Designing a minibinder against the nucleoside-triphosphatase THEP1

The target is the nucleoside-triphosphatase THEP1 from Alphaproteobacteria, or possibly one domain of it.

Target sequence: MDIRYVCSEDERRTDAVLAAVAERAAQQGIALAGTVQPVDPDVPPEKCHIVLALLPDGERRDISYPLQPGHEGCRLNPGALEEAVVVVQRRLPGAQALVVNKFGKQEAAGRGLVHAIGEACARGIPVLIGVSPALLDAFLDFADGRAERLPAEEAPIFDWLRTGCAASAA

The site is a mostly helical surface that includes target residues V114 to A122 and F139 to A143. Loop residues and the start of the target chain also contribute to it.

The binder has 78 residues, and its starting version cannot be placed on the target with confidence.

Starting binder sequence: QRNERFPKIIVIFVIISKVRQAEILLKNEGDIKEIEKLLKEIERLIKQVKNEKRRKRFEKRLKELKERLAKLKKKRRR

Modelled complex:
């Protein structure tokens, strides 16, 4: 079984690469479960929205709180994330691989998409995870020295994913 | 019953997922046999954790879950 992660100092590069890999997988009939964060140039810089596109169909969920006075950062709504996680887990039995756009603070605390990751690992299907630089040490500690990094480049990631899905589908 | 080893998987993610499943079943006073199966699986997986601090933390968590299961068994009385 196989976990790979992508970690770029530019988190938007990670988001874009994972979204591109997921799109290419869908075009080739690979059944994915999980999340990507769409790159949307129309989102105003002063407003923070954390939007997930749920695989395979791309249904979007805004999982953020509205900005509050005195706060400048994005605030993830844990309840909204949990609703998205329910959908991801429901789709996981039919999936050939799992994509998780970001191992974040919820996941580092043992919540959120960690449970989908655990189910995918137990099934032995490929798991692809985006990791922010700030949480890389936490992620590697969860991985217990067993996760391998892929470059933030679509082609090598997709080649790994396709090969892993072919081996698991049998 | 499955006695298969997990080949080179990331056991910490699997442990966390199974612990949450056990917590949910305990909170909902669910099937005792399913909880027992989960705790046995967690125990086997904990032995594969390389990091000693993490392994001891999981062992403490497992002990807490076993205590909650014992309370649930008493409540249902057999």
């Amino acid at each position: 079984m196989d976990i790979r992660y992508v970690c770029s100092e530019d988190e938007r590069r990670t988001d874009a690469v994972l979204a591109a890999v997921a799109e290419r997988a869908a075009q080739q009939g690979i059944a994915l479960a999980g999340t990507v964060q769409p790159v949307d140039p129309d989102v105003p810089p002063e407003k923070c929205h954390i939007v997930l596109a749920l695989l395979p169909d791309g249904e979007r969920r805004d999982i953020s709180y509205p900005l509050q006075p005195g706060h400048e950062g994005c605030r993830l709504n844990p309840g909204a994330l949990e609703e998205a996680v329910v959908v991801v887990q429901r789709r996981l039995p039919g999936a050939q691989a799992l994509v998780v756009n970001k191992f974040g603070k919820q996941e580092a605390a043992g919540r959120g998409l960690v449970h989908a990751i655990g189910e995918a690992c137990a099934r032995g299907i490929p798991v692809l995870i985006g990791v922010s630089p700030a949480l890389l040490d936490a992620f590697l500690d969860f991985a217990d020295g067993r996760a391998e990094r892929l470059p933030a480049e679509e082609a090598p990631i997709f080649d790994w994913l396709r090969t892993g899905c072919a081996a698991s589908a049998a | 019953q499955r006695n298969e080893r997990f080949p080179k998987i990331i056991v910490i993610f699997v442990i966390i997922s199974k612990v949450r499943q056990a917590e949910i079943l305990l909170k909902n006073e669910g099937d005792i046999k399913e909880i027992e199966k989960l705790l046995k699986e967690i125990e086997r997986l904990i032995k594969q954790v390389k990091n000693e601090k993490r392994r001891k933390r999981f062992e403490k968590r497992l002990k807490e879950l076993k205590e909650r299961l014992a309370k649930l068994k008493k409540k249902r009385r057999r």

All structures and effects described here come from computation, and none was measured in an experiment. Each variant is made from the running best, initially the starting design, and compared with it. Substitutions always refer to the binder.

1. Is the R20K variant, altered in helix 1, predicted to bind the target less or more avidly than the running best? Result: Less avidly. Lysine keeps the positive charge but replaces arginine's broad guanidinium group with a compact amine. Neither version has a reliable position on the target, so no particular contact explains the decline. R20 stays.

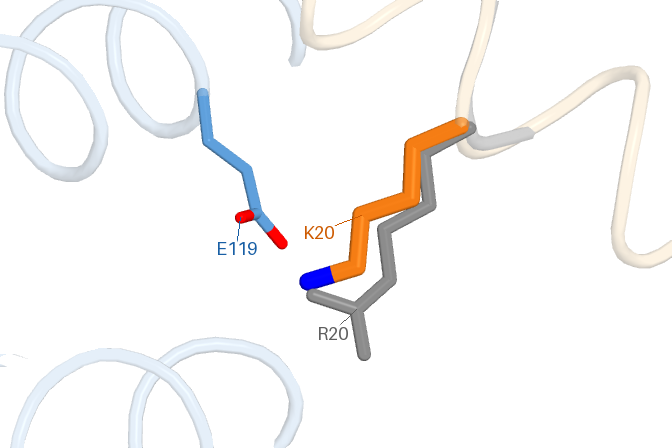
The R20K site near target E119, with the old binder laid onto the new pose; in the close-ups, the old side chain is gray, the new one orange and the target's residues blue. Only one of the repeated predictions is pictured each time, with dashes for its possible hydrogen bonds; only those that persist from model to model count as bonds in the text.

2. Relative to the running best, is the loop variant I9M expected to be a tighter or a looser binder? Result: Neither; predicted affinity is about the same. A branched hydrophobic side chain becomes a longer, more flexible one, and the binder's placement remains uncertain. The starting design is still the running best.

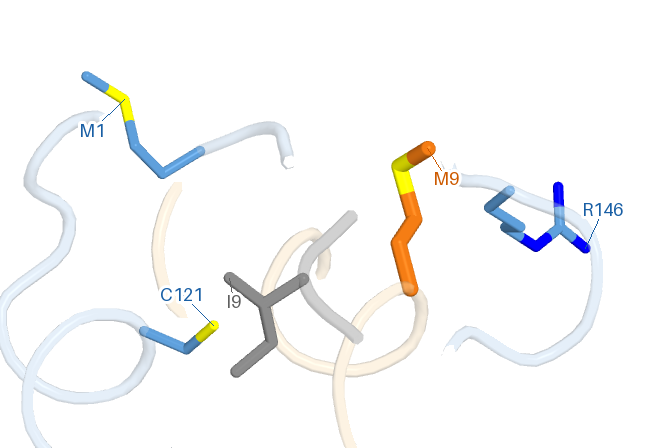
The I9M substitution with target M1, C121 and R146.

3. Could I10F in the loop, together with S17A in helix 1, give the binder a tighter hold? Result: No, the predicted hold is looser. The pair adds an aromatic ring at one position and removes a hydroxyl at the other, without producing a convincing pose. The loss cannot be assigned to either substitution from this variant, and both are dropped.

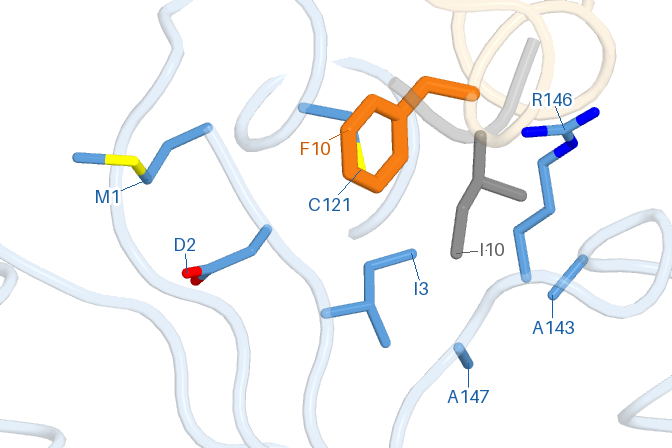
The I10F substitution with target residues including I3, C121, A143 and R146.

4. Would you estimate that I12F, in helix 1, improves, impairs or maintains binding? Result: It likely impairs binding, according to the prediction. Phenylalanine offers more hydrophobic surface than isoleucine, but the binder still has no dependable pose from which to read a cause. I12 is retained.

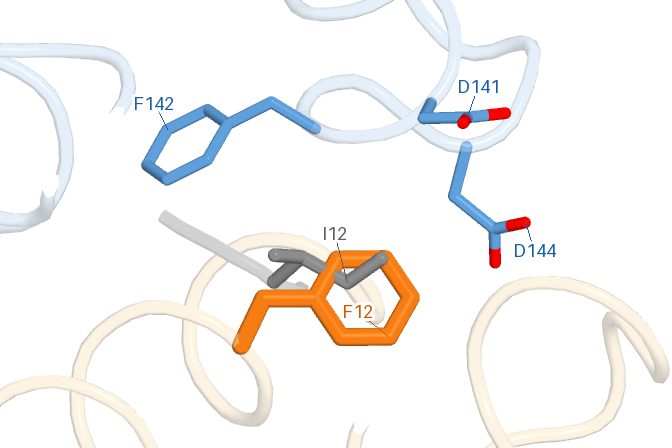
The I12F substitution with target D141, F142 and D144.

5. With F13Y in helix 1 and R54Y in helix 3, is the binder expected to bind less or more avidly? Result: Less avidly. One substitution adds a hydroxyl to a ring, while the other exchanges a positive charge for an aromatic side chain. The placement is unresolved before and after, and the two effects cannot be separated. Neither is kept.

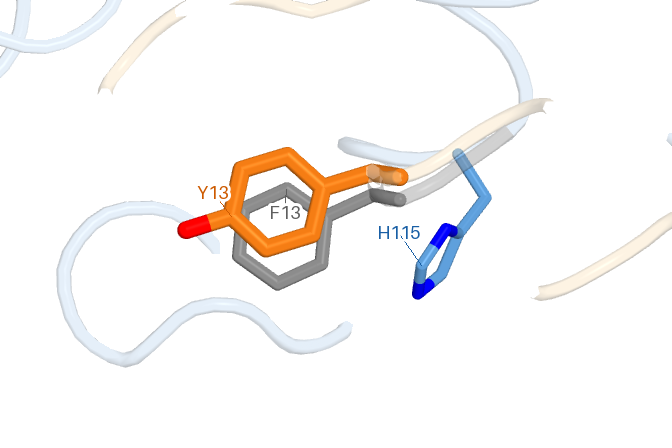
The F13Y site near target H115, with the old binder laid onto the new pose.

6. Does combining the loop substitutions F6S and I10Y make a tighter or a looser binder in the model? Result: Much tighter, and the binder now has a credible pose. Its Y10 rests against target M1, D2, I3, C121, A143 and R146 and forms a hydrogen bond with the backbone of I3. Binder S6 makes no lasting contact with the target.

Tyrosine seems well suited here because it can both cover nonpolar surface and hydrogen-bond to an exposed backbone. That could also be why phenylalanine, which lacks the hydroxyl, did not settle the pose in variant 3, although it had a different companion substitution. Removing F6 may help indirectly, so the gain belongs to the pair. Both are carried forward in the new running best.

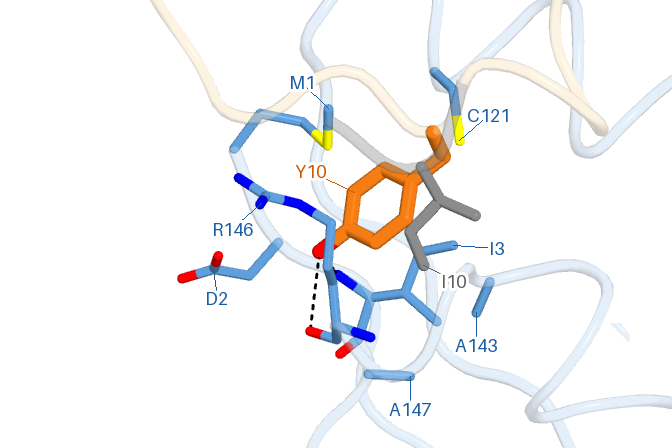
The I10Y substitution with target M1, D2, I3, C121, A143, R146 and A147.

7. Could I12M strengthen the hold of helix 1 on the target? Result: No, the computed hold is looser. Both isoleucine and methionine lie against target F142, so the contacts alone do not explain the difference. Since phenylalanine also fared worse here, albeit in a binder with no settled pose, the compact branched shape of isoleucine may fit best. I12 stays.

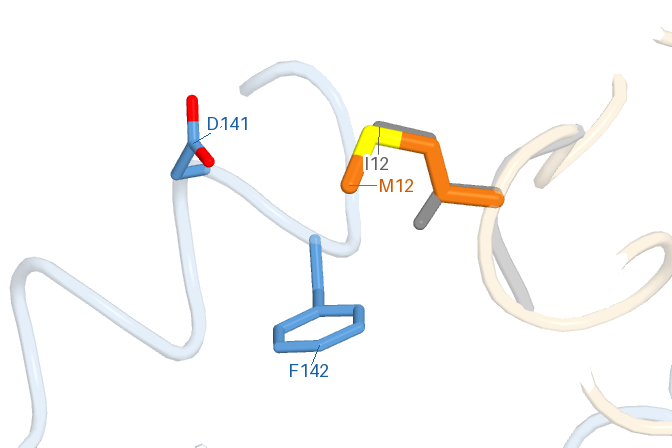
The I12M substitution beside target D141 and F142.

8. Is R54F, in helix 3, likely to improve, impair or maintain binding? Result: It is predicted to improve binding. Binder R54 touches target D141 and F142 and forms a salt bridge with D141. Phenylalanine gives up the salt bridge but keeps both neighbors.

A plausible reading is that a nonpolar ring beside F142 is worth more than a charge pair that must compete with water. Tyrosine at this position was part of unsuccessful variant 5, but that binder also carried F13Y and had no established pose, so it is not a clean test of a ring. R54F joins the running best.

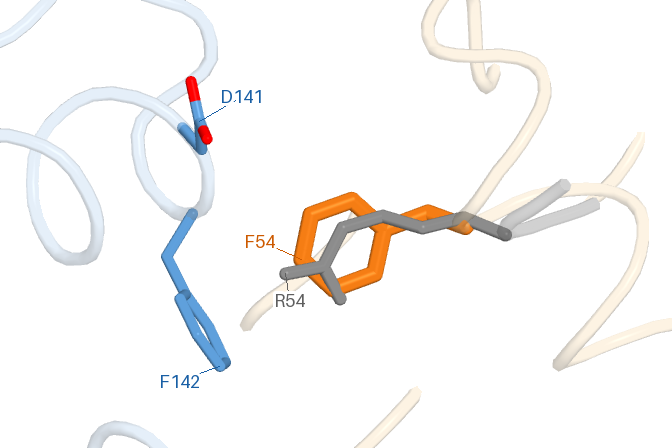
The R54F substitution beside target D141 and F142.

9. Should the I16V variant, altered in helix 1, bind less or more avidly in the prediction? Result: About equally avidly. Binder I16 contacts target V114 and F142. The shorter valine keeps V114, loses F142 and picks up G110. This exchange of neighbors may roughly balance out, and the running best keeps I16.

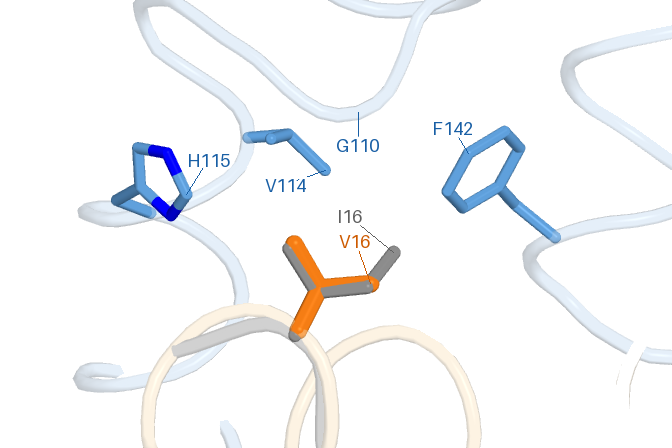
The I16V substitution with target G110, V114, H115 and F142.

10. Is F13W, also in helix 1, expected to make the binder tighter or looser? Result: Much looser. Binder F13 sits in a hydrophobic pocket formed by target I3, F103, V114, I117, F139, F142 and A143. Tryptophan keeps most of these neighbors but loses F103. Elsewhere, binder Y10 loses touch with target A143, and binder S17 loses its hydrogen bond to the backbone of target H115.

The larger ring probably cannot settle as deeply and disturbs the residues around it. The decline with tyrosine in variant 5 is compatible with a pocket that prefers phenylalanine, though that evidence is weaker. F13 stays.

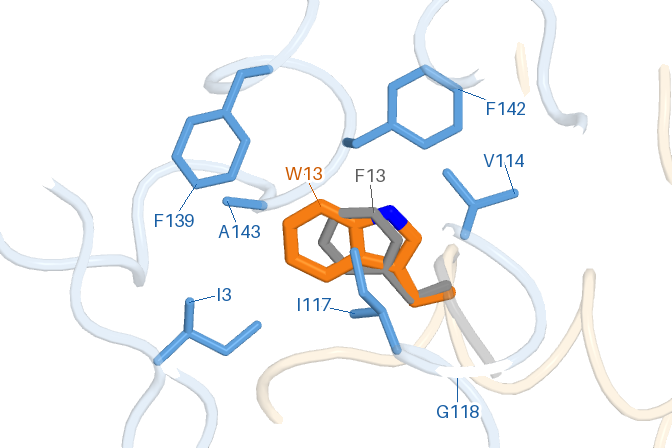
The F13W substitution with target residues including I3, V114, I117, F139 and F142.

11. Could S17I, one helical turn further along, tighten the binder's hold? Result: No, the predicted hold is far looser, and the binder no longer has a trustworthy pose. In the running best, S17 lies against target H115 and G118 and hydrogen-bonds to the H115 backbone. Glycine has no side chain, so it lets two helices approach closely. Isoleucine removes the hydroxyl and adds branched bulk, which probably does not fit in that narrow space. S17 is retained.

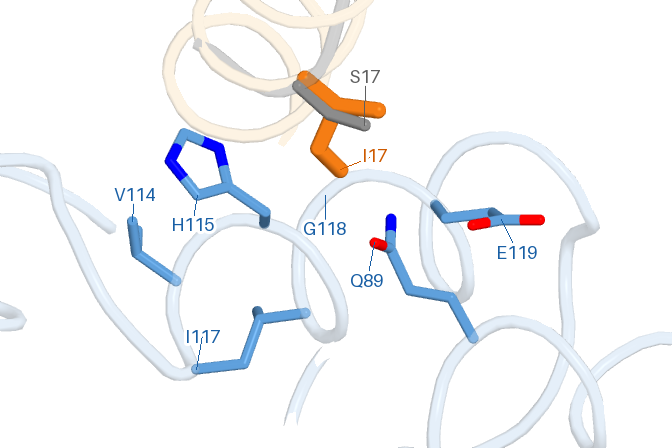
The S17I variant laid onto the earlier design's pose, with target residues including H115, G118 and E119.

12. What is your estimate for the loop substitution Y10Q: improved, impaired or maintained binding? Result: Predicted binding is impaired. In the running best, Y10 hydrogen-bonds to target D2 and the I3 backbone, and it contacts D2, I3, C121, A143 and R146. Glutamine touches only I3 and C121 and makes neither hydrogen bond. Binder I12 gains contact with target D144, but binder F13 loses A143 and binder S17 loses its bond to the H115 backbone.

This variant changes position 10 alone, showing that tyrosine matters in the modelled interface. Polarity by itself seems insufficient, perhaps because the ring both covers the surface and positions the hydroxyl. Y10 stays.

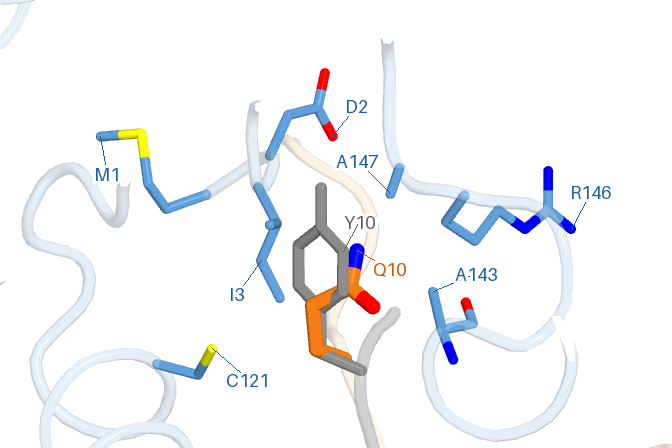
The Y10Q substitution with target residues including D2, I3, C121, A143 and R146.

13. Does the model have the I16F variant, altered in helix 1, binding less or more avidly? Result: More avidly. Phenylalanine keeps isoleucine's contacts with target V114 and F142 and also reaches G110. A backbone hydrogen bond now links binder residue 16 to target H115, and binder R57 gains a hydrogen bond to the backbone of target A109.

Valine reached G110 but not F142, whereas the ring spans both. That wider coverage, along with the new hydrogen bonds, may account for the gain. I16F is carried forward in the new running best.

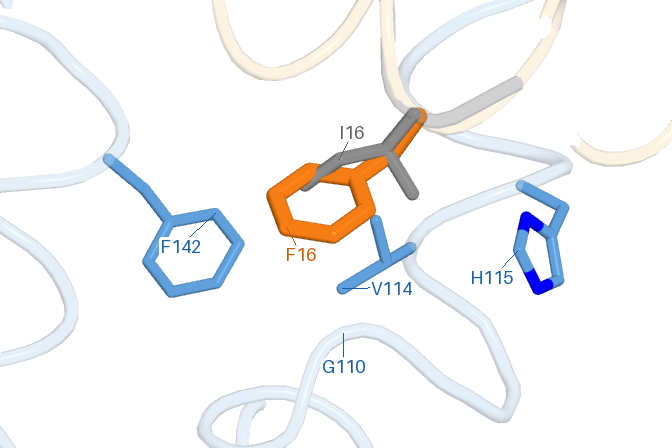
The I16F substitution with target G110, V114, H115 and F142.

14. Is R77A, in helix 3, predicted to yield a tighter or a looser binder? Result: Neither; computed affinity roughly matches the running best. This position lies near the binder's C terminus, and neither arginine nor alanine makes a persistent contact with the target. Removing the charge therefore seems to matter little to the interface, and the substitution is not adopted.

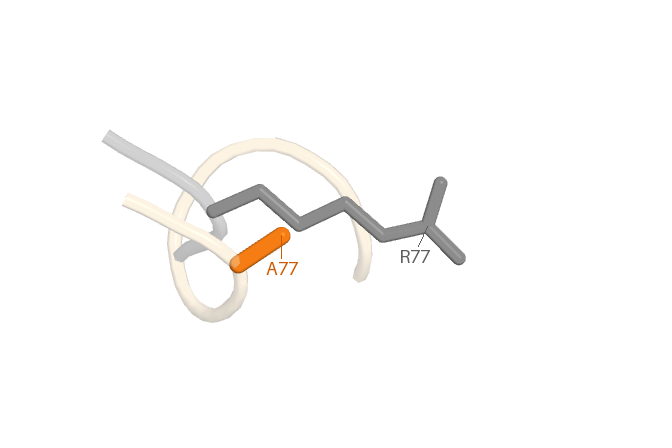
The R77A substitution, with no target residue close enough to be drawn.

15. Could K18F, in helix 1, give the binder a firmer hold? Result: No, the predicted hold stays similar. Binder K18 has no stable partner on the target, whereas phenylalanine reaches target A122. At the same time, neighboring binder S17 loses both its packing against target H115 and its hydrogen bond to that residue's backbone. The gain and the losses may cancel, and K18 stays.

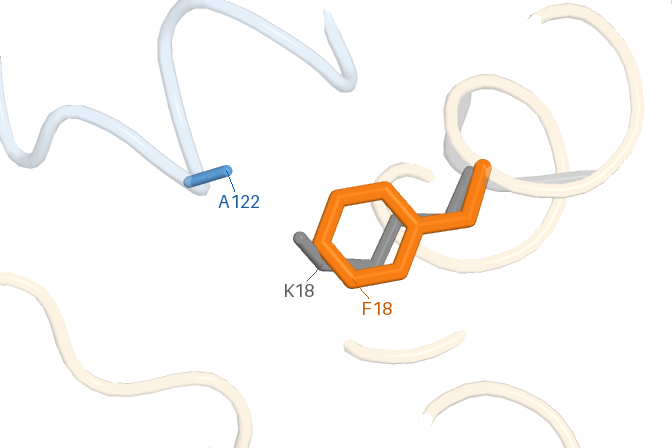
The K18F substitution beside target A122.

16. Would you expect S17A on its own to improve, impair or maintain binding? Result: It likely maintains binding in the model. Alanine loses serine's hydrogen bond to the backbone of target H115 but still fits against H115 and G118. Taken with the large loss for isoleucine, this suggests that small size matters more here than the hydroxyl. It also gives no reason to blame S17A for the decline in variant 3, though the background differs. The running best keeps S17.

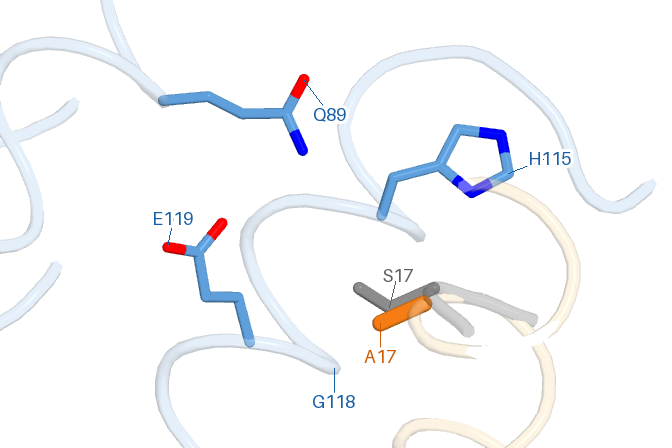
The S17A substitution with target Q89, H115, G118 and E119.

17. Is the loop variant K50H computed to bind less or more avidly than the running best? Result: About equally avidly. Binder K50 places a positive charge close to positively charged target R146. Histidine, which is mostly neutral, removes that pairing but forms no regular contact of its own. The repulsion may be weak because both long side chains can move and be screened by water. K50 is retained.

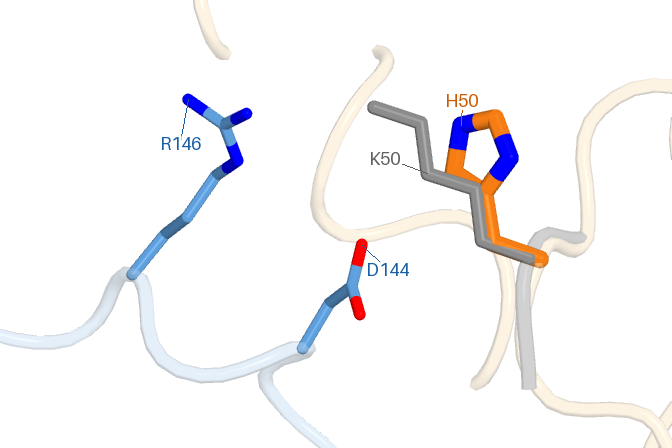
The K50H substitution with target D144 and R146.

The best design overall is variant 13, which carries F6S, I10Y, I16F and R54F. It is predicted to bind far better than the starting design, and its interface is modelled with confidence.

Final binder sequence: QRNERSPKIYVIFVIFSKVRQAEILLKNEGDIKEIEKLLKEIERLIKQVKNEKFRKRFEKRLKELKERLAKLKKKRRR

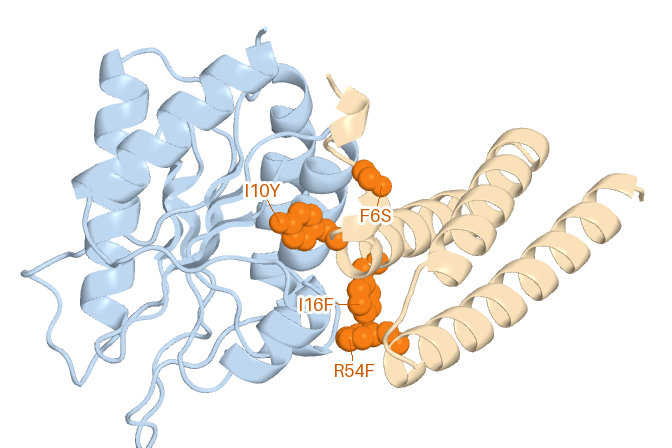
The whole final complex, with the target pale blue, the binder pale orange and the side chains that differ from the start shown as orange spheres.

What does this target want from a binder? The predictions favor an interface built around aromatic side chains. Binder position 13 favors phenylalanine in the hydrophobic pocket lined by target I3, F103, V114, I117, F139, F142 and A143. Position 10 favors tyrosine, which lies between the start of the target chain, C121, A143 and R146 and hydrogen-bonds to the I3 backbone. It arrived together with S6, whose own contribution is unknown.

Target F142 is a shared partner for binder F13, I12, F16 and F54. The predictions favor keeping isoleucine at 12 and using phenylalanine at 16 and 54, even at the cost of the salt bridge to target D141. Position 17 needs a small side chain, serine or alanine, against target H115 and G118.

Around this core, binder I9 touches target R146, and binder V14 touches target C121 and A122. Binder R20 forms a salt bridge with target E82, and binder R57 bonds to the backbone of target A109. These contacts appear in the final model, but their individual worth is not established.

Above all, the predictions argue against tryptophan at 13 and branched bulk at 17, and they also disfavor glutamine at 10 and methionine at 12. The substitutions tried at peripheral positions 18, 50 and 77 bring no clear predicted benefit.